# Side-chain swaps in a minibinder against HNS binding protein

The surface of HNS binding protein covered by this binder had two parts. One was a hydrophobic patch formed by a phenylalanine and two leucines. The other was a more polar stretch of loops carrying an arginine, a glutamate and a tyrosine.

Target sequence: MFKDDLLKEVLYEAFKTPFKLQSDFAREFAQEVAALASMGYISTYEGPQQFGNKWRVTGIGLDKLRKLGML

Starting binder, 91 residues: GLPVDQEKLARLSPEIREIVERAVATDDERTFGRLAAQAIIMLERDQHRAEAEGDNAAARKFNANEPFVFAVTAAFFEQQERRRRRRAGLQ

Backbone model:
């Protein structure tokens, strides 16, 4: 649901600075993180069969930021 | 300027390295954001192409460079936030 300014800001934050799964930011915005991850816009993916401990923007998420005029 | 690990910068392909070099040379957040996003998208496209060809070693090499570009991105926005606070007197 990208009418929500908060979803846009959390997605942009994952671009600006990947944030840990266990962080105050991730806990504060848990619903937004879950939604963005479900949409494939953020991930902990680090390569084939490798997942890390930070939420980072994906290429699909970057394309979304471009369409939103944020990039 | 923005300090950048020269060994990690040298690991990037010439095309991506040039984009990152342009990104670190600007103070404009919008210009930086466009260039940083371009570099990340190119790395992910190279990774995905290598995966589709079954070359997991190449895919891992491209993926290993993403943490560096994310670190450069984070450093830039941290610097910009410090500059905003200084200008606003919130030091």
């Amino acid at each position: 649901m990208f009418k929500d300014d908060l979803l846009k800001e959390v997605l942009y934050e994952a671009f600006k600075t990947p944030f840990k799964l266990q962080s105050d930011f991730a806990r504060e915005f848990a619903q937004e993180v879950a939604a963005l991850a479900s949409m494939g816009y953020i991930s902990t993916y680090e390569g084939p069969q490798q997942f890390g401990n930070k939420w980072r923007v994906t290429g699909i998420g970057l394309d979304k930021l471009r369409k939103l005029g944020m990039l | 300027g923005l300090p950048v690990d020269q060994e990690k910068l040298a690991r990037l392909s010439p095309e991506i390295r040039e984009i990152v070099e342009r990104a670190v040379a600007t103070d404009d957040e919008r210009t930086f954001g466009r260039l940083a996003a371009q570099a990340i998208i190119m790395l992910e496209r190279d990774q995905h192409r290598a995966e589709a060809e079954g070359d997991n070693a190449a895919a891992r090499k491209f993926n290993a460079n993403e943490p560096f570009v994310f670190a450069v991105t984070a450093a830039f926005f941290e610097q910009q936030e410090r500059r905003r606070r200084r200008r606003a007197g919130l030091q």

The binder lay across this surface with helices 3 and 4, covering target F15, L62 and L71 in the patch and reaching target Y45, E46 and R56 in the loops. All structures and binding effects described here were predicted by a model, and none was measured in an experiment. Each variant made one swap in the current lead, meaning the best design up to that point.

## 1. A to V at position 37

Binder A37, in helix 3, rested against target L62. With valine, the design was predicted to bind far worse, and the swap was dropped. No reliable bound arrangement emerged, so there were no new contacts to read. Valine branches right beside the backbone, which may have crowded a close approach between the helices.

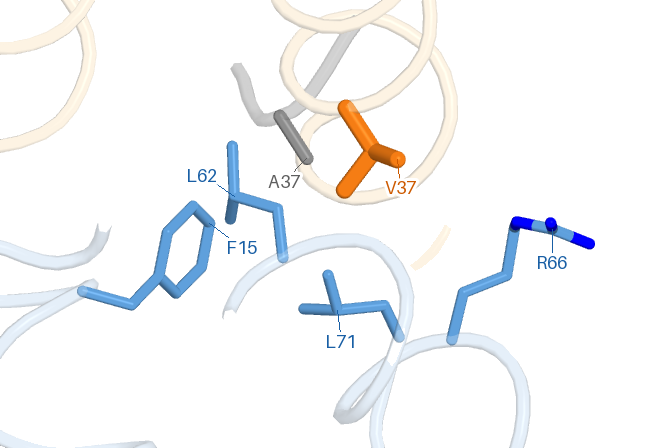
A to V at position 37 near target F15, L62, R66 and L71, with the old side chain gray, the new one orange and target residues blue. Only one of the repeated predictions is pictured each time, with dashes for its possible hydrogen bonds; the text counts only contacts that most of the models share.

## 2. N to Y at position 56

Binder N56, in helix 4, only grazed target P48. Tyrosine was predicted to be harmless but no improvement, and was not kept. The ring found no lasting partner, suggesting that this position lay at the fringe of the interface.

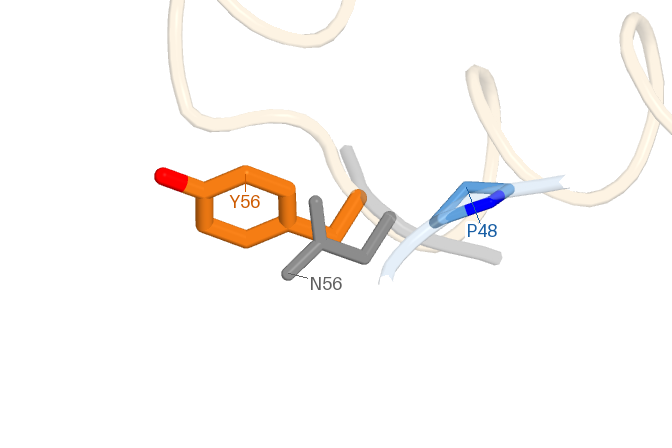
N to Y at position 56, with target P48.

## 3. E to L at position 66

Binder E66, in helix 4, formed a salt bridge with target R56. The leucine variant was predicted to bind better and became the current lead. L66 only brushed target R56, while binder A59 gained contact with target P48. The salt bridge may not have repaid the cost of stripping water from a carboxylate, and leucine also suits a helix well.

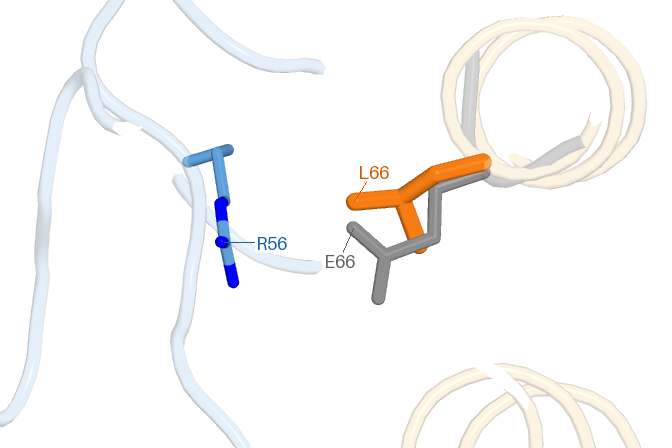
E to L at position 66, with target R56.

## 4. A to E at position 10

Binder A10, in helix 1, had no stable contact with the target. Glutamate left predicted binding about the same and was not adopted. It also stayed clear of the target, which probably explains the indifference, although binder A59 lost its contact with target P48.

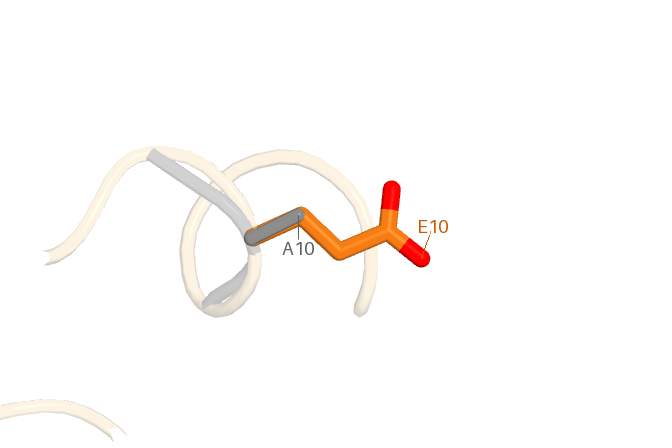
A to E at position 10, with no target residue near enough to draw.

## 5. E to Q at position 44

Binder E44, in helix 3, made a salt bridge with target R56, lay against T58 and hydrogen-bonded to the G59 backbone. The swap was predicted to be neutral, and the lead stood. Glutamine kept the target T58 and G59 contacts without the salt bridge, and binder A59 left target P48. The negative charge therefore seemed dispensable.

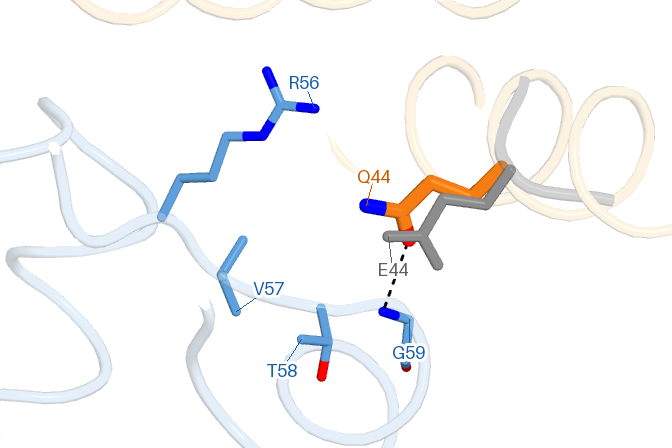
E to Q at position 44, with target R56, V57, T58 and G59.

## 6. A to R at position 37

In the current lead, binder A37 sat against target L62. Arginine was predicted to be harmful and was discarded. It reached target L62, R66 and L71 and paired with D63, but brought its positive charge close to that of R66. Binder I40 lost its packing against target F15, as did binder T73 against target F15 and K16, though T73 gained a hydrogen bond to the F15 backbone. Repulsion and disturbed packing probably outweighed the additions.

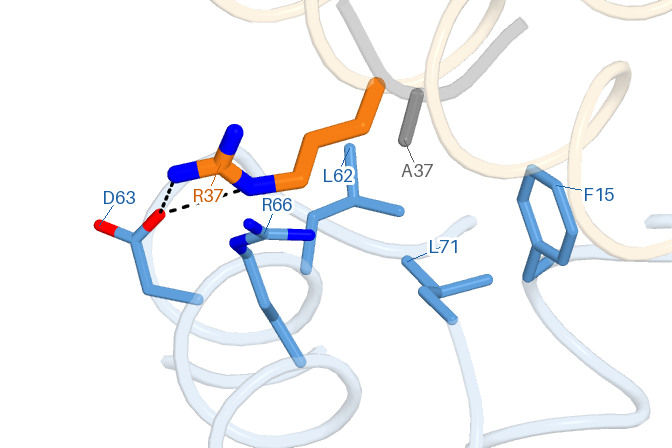
A to R at position 37, with target F15, L62, D63, R66 and L71.

## 7. A to V at position 37

Binder A37, touching target L62, was swapped for valine again, now with L66 present. This variant too was predicted to bind far worse and was rejected. Once more the binder could not be placed with confidence. Valine fared worse than the larger arginine, perhaps because a flexible chain can bend away where a branch beside the backbone cannot.

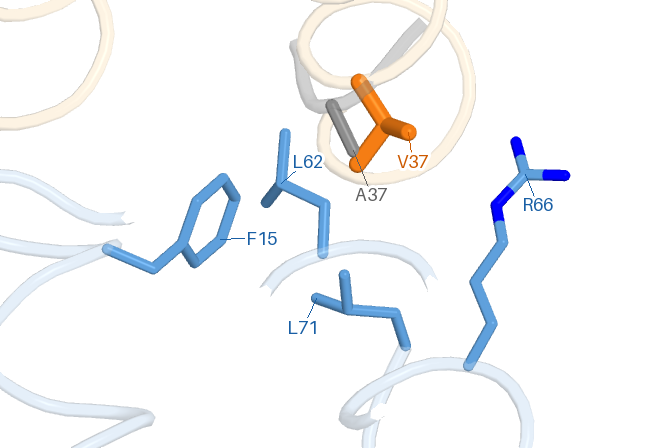
A to V at position 37, with target F15, L62, R66 and L71.

## 8. G to Y at position 33

Binder G33, in helix 3, made glancing contact with target F15 and L71. Tyrosine was predicted to be very harmful, so glycine stayed. The ring pressed against target F15 and K16, and contacts appeared elsewhere, including a salt bridge from binder R45 to target D63. However, binder A74 lost its backbone hydrogen bond to target K16 and its contact with T17. The added bulk likely shifted the binder in its seat.

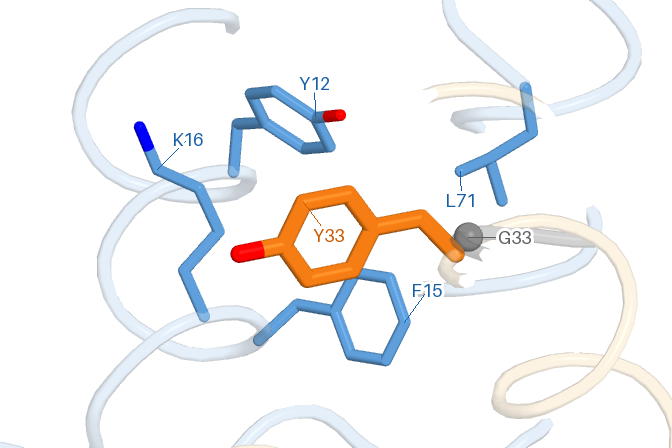
G to Y at position 33, with target Y12, F15, K16 and L71.

## 9. I to L at position 41

Binder I41, in helix 3, leaned on target L62. The leucine variant was predicted to bind about equally well and did not replace the lead. It retained target L62 and added G59, so either aliphatic shape appeared to serve.

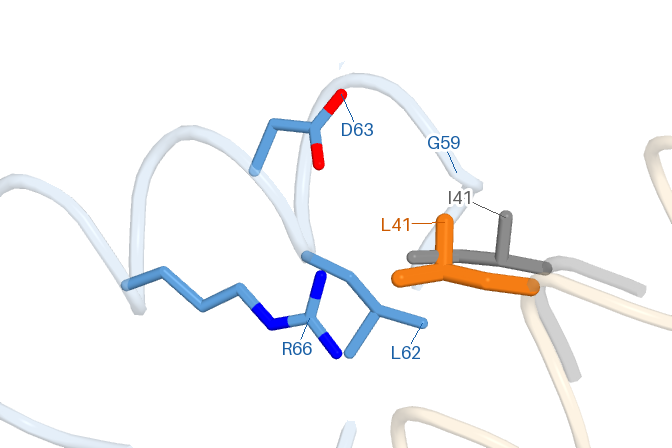
I to L at position 41, with target G59, L62, D63 and R66.

## 10. E to R at position 44

Binder E44 engaged target R56, T58 and the backbone of G59. With the charge reversed, the design was predicted to bind far worse and was set aside. Arginine still touched target T58, but hydrogen-bonded to the backbone of V57 in place of G59. Since glutamine had been tolerated, the lost salt bridge was an unlikely cause. Extra length, the missing G59 bond or a positive charge near target R56 were more plausible.

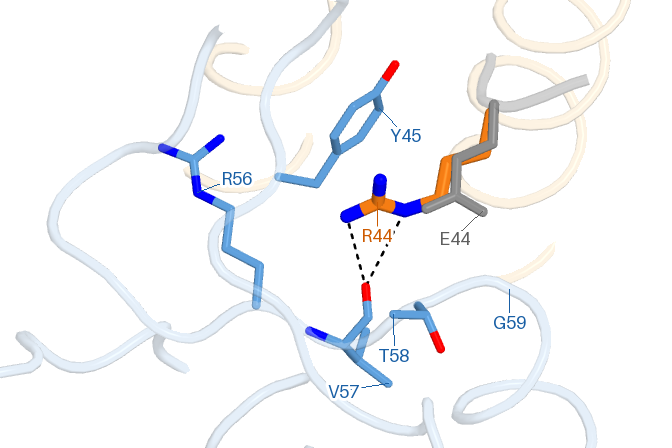
E to R at position 44, with target Y45, R56, V57, T58 and G59.

## 11. F to N at position 70

Binder F70, in helix 4, nestled against target P18, R56 and V57. Asparagine was predicted to be harmless, and the lead was unchanged. N70 touched only target P18, while binder F62 and L66 settled against target E46 and R56, respectively. A large hydrophobic ring seemed unnecessary here, possibly because neighbours compensated.

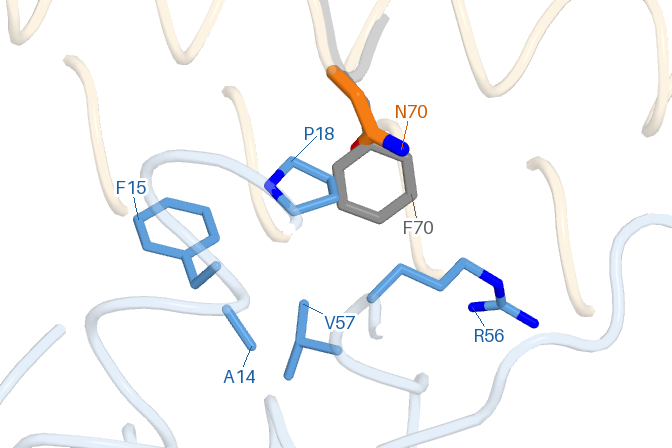
F to N at position 70, with target A14, F15, P18, R56 and V57.

## 12. F to D at position 77

Binder F77, in helix 4, covered target F15 and K16. The swap was predicted to be severely harmful and was not kept. Aspartate formed a salt bridge with target K16 but no longer reached F15. Binder T73 traded its packing on target K16 for hydrogen bonds to the target backbone, and binder R34 lost target L71. The new polar contacts apparently could not replace hydrophobic cover.

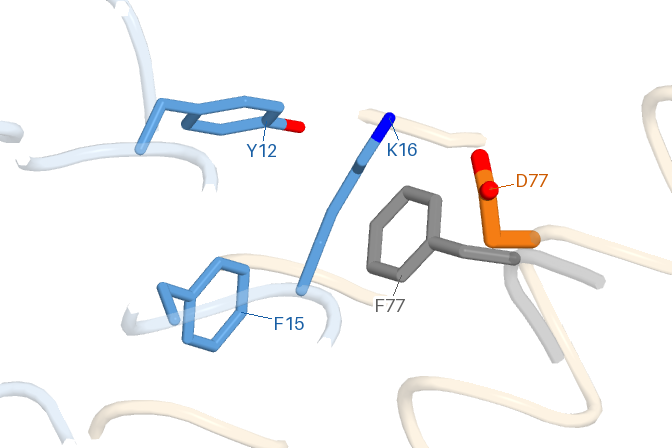
F to D at position 77, with target Y12, F15 and K16.

## 13. A to F at position 36

Binder A36, in helix 3, lay against target F15. The phenylalanine variant was predicted to bind much worse, and alanine remained. The new ring still touched target F15, so the contacts did not explain the drop. There may simply have been too little room.

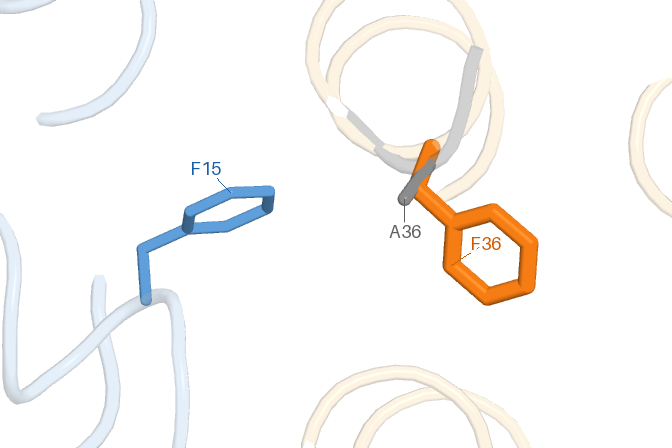
A to F at position 36, with target F15.

## 14. F to H at position 70

Binder F70 contacted target P18, R56 and V57. Histidine was predicted to be helpful, and this variant became the current lead. H70 kept target P18 and R56 but released V57, and binder A59 left target P48. Target R56 gained a hydrogen bond from binder N63 and firmer contact with binder L66. A smaller, more polar ring may have let that arginine settle while preserving packing that asparagine lacked.

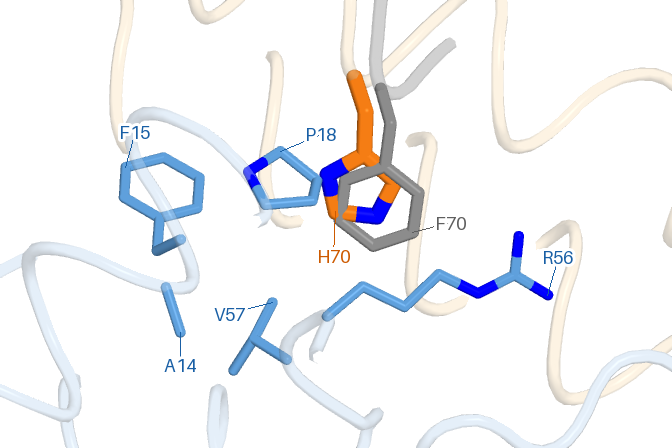
F to H at position 70, with target A14, F15, P18, R56 and V57.

## 15. P to K at position 67

Binder P67, within helix 4, just skimmed target R56. With lysine, the design was predicted to bind better and took over as the current lead. K67 formed a salt bridge with target E46, while binder N63 lost a hydrogen bond to that residue's backbone. The gain could have come from reaching the target loop, or from removing a proline, which interrupts a helix's hydrogen bonding.

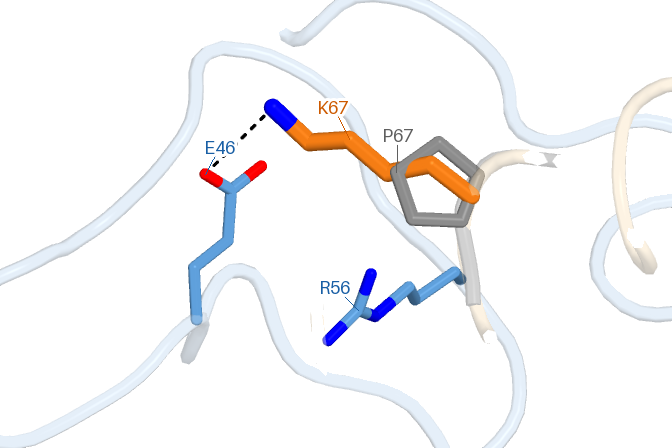
P to K at position 67, with target E46 and R56.

## 16. Q to N at position 47

In the current lead, binder Q47 in helix 3 hydrogen-bonded to the backbone of target E46. Asparagine was predicted to weaken binding and was dropped. It made only faint contact with target Y45, E46 and G47, and binder E51 lost its packing against target Y45, despite some packing gains elsewhere. One methylene shorter, the amide probably could not span the gap.

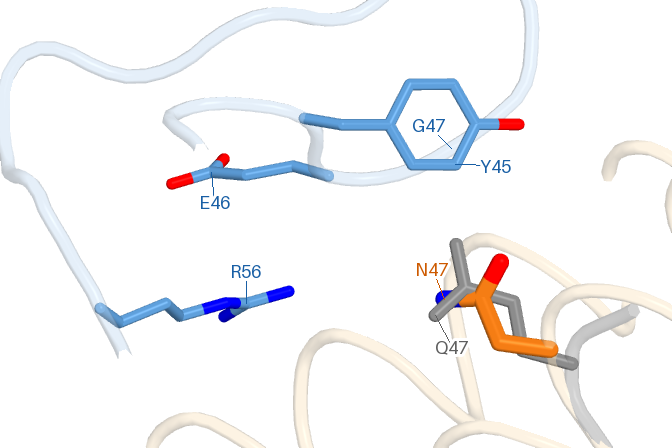
Q to N at position 47, with target Y45, E46, G47 and R56.

## 17. F to V at position 77

Binder F77 rested on target F15 and K16. The valine variant was predicted to bind worse, so phenylalanine stayed. Like aspartate, valine touched target K16 and missed F15, though at a smaller cost. The position seemed to need reach as well as hydrophobicity.

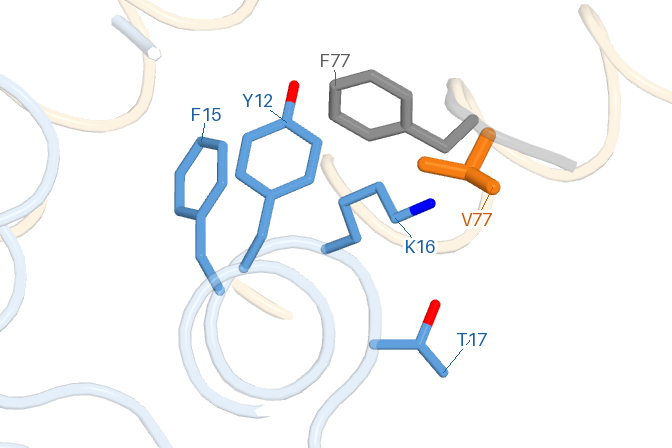
F to V at position 77, with target Y12, F15, K16 and T17.

## 18. K to F at position 67

Binder K67 was salt-bridged to target E46. Phenylalanine was predicted to make little difference, and lysine was retained. The ring lay against target E46 and R56. Binder E44 regained its salt bridge with target R56, and binder N63 switched its hydrogen bond from target R56 to the E46 backbone. This suggested that lysine's benefit owed more to replacing proline or adding contact than to charge.

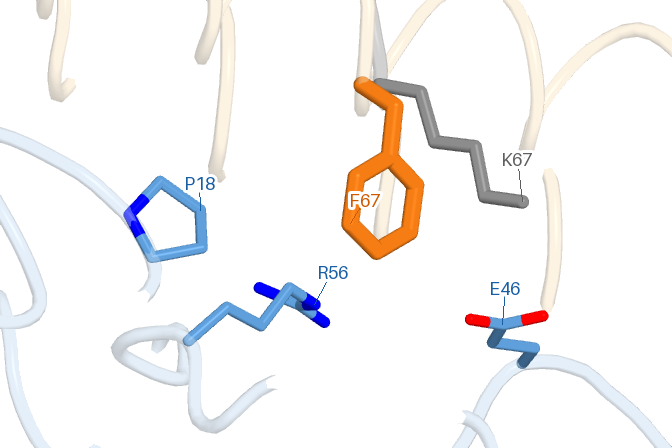
K to F at position 67, with target P18, E46 and R56.

## 19. R to Y at position 60

Binder R60, in helix 4, only lightly touched target Q50 in the current lead. Tyrosine was predicted to be harmless, with no gain, and was not adopted. It contacted target G47, P48 and Q50 and hydrogen-bonded to the P48 backbone. The richer contacts did not explain the flat outcome, though packing on an exposed loop may be worth little.

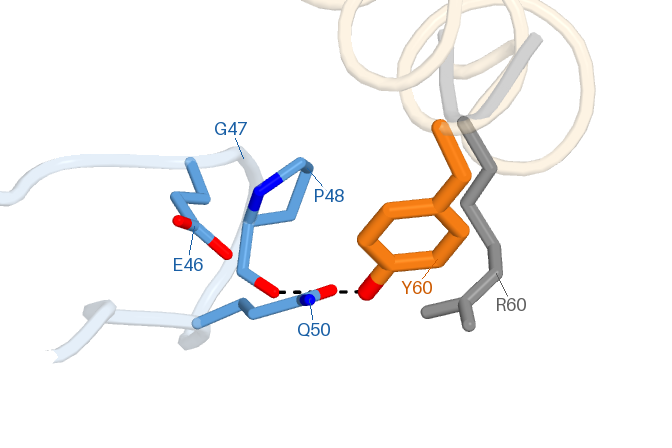
R to Y at position 60, with target E46, G47, P48 and Q50.

## The final design and what the target wants

The best design carried E to L at position 66, F to H at position 70 and P to K at position 67, all in helix 4. It was predicted to bind far better than the start, with a confidently modelled interface.

Final sequence: GLPVDQEKLARLSPEIREIVERAVATDDERTFGRLAAQAIIMLERDQHRAEAEGDNAAARKFNANLKFVHAVTAAFFEQQERRRRRRAGLQ

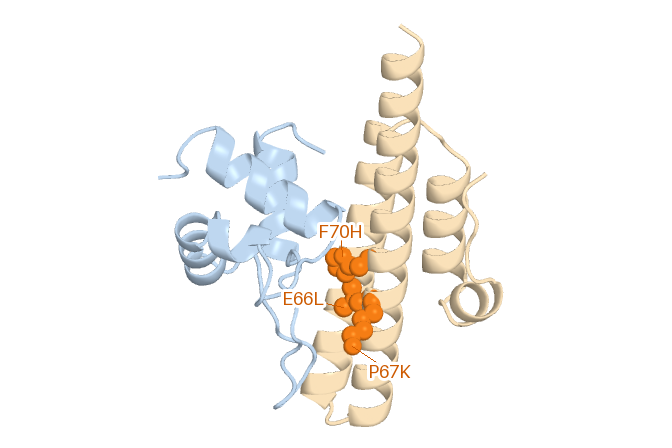
The final complex, with the target pale blue, the binder pale orange and the side chains changed from the start as orange spheres.

Over the hydrophobic patch of target F15, L62 and L71, the predictions favored small residues at binder positions 33, 36 and 37, an aliphatic side chain at 41 beside the untested I40, and a large hydrophobic ring at 77. Around target E46 and R56, they favored leucine at binder position 66, histidine at 70, and lysine or phenylalanine over proline at 67. They also favored side chains able to hydrogen-bond to the target backbone: glutamate or glutamine at 44 and glutamine at 47.

The predictions argued against added bulk at binder positions 33, 36 and 37, arginine at 44, and shorter side chains at 47 or 77. They also disfavored gaining a salt bridge at the expense of packing on target F15.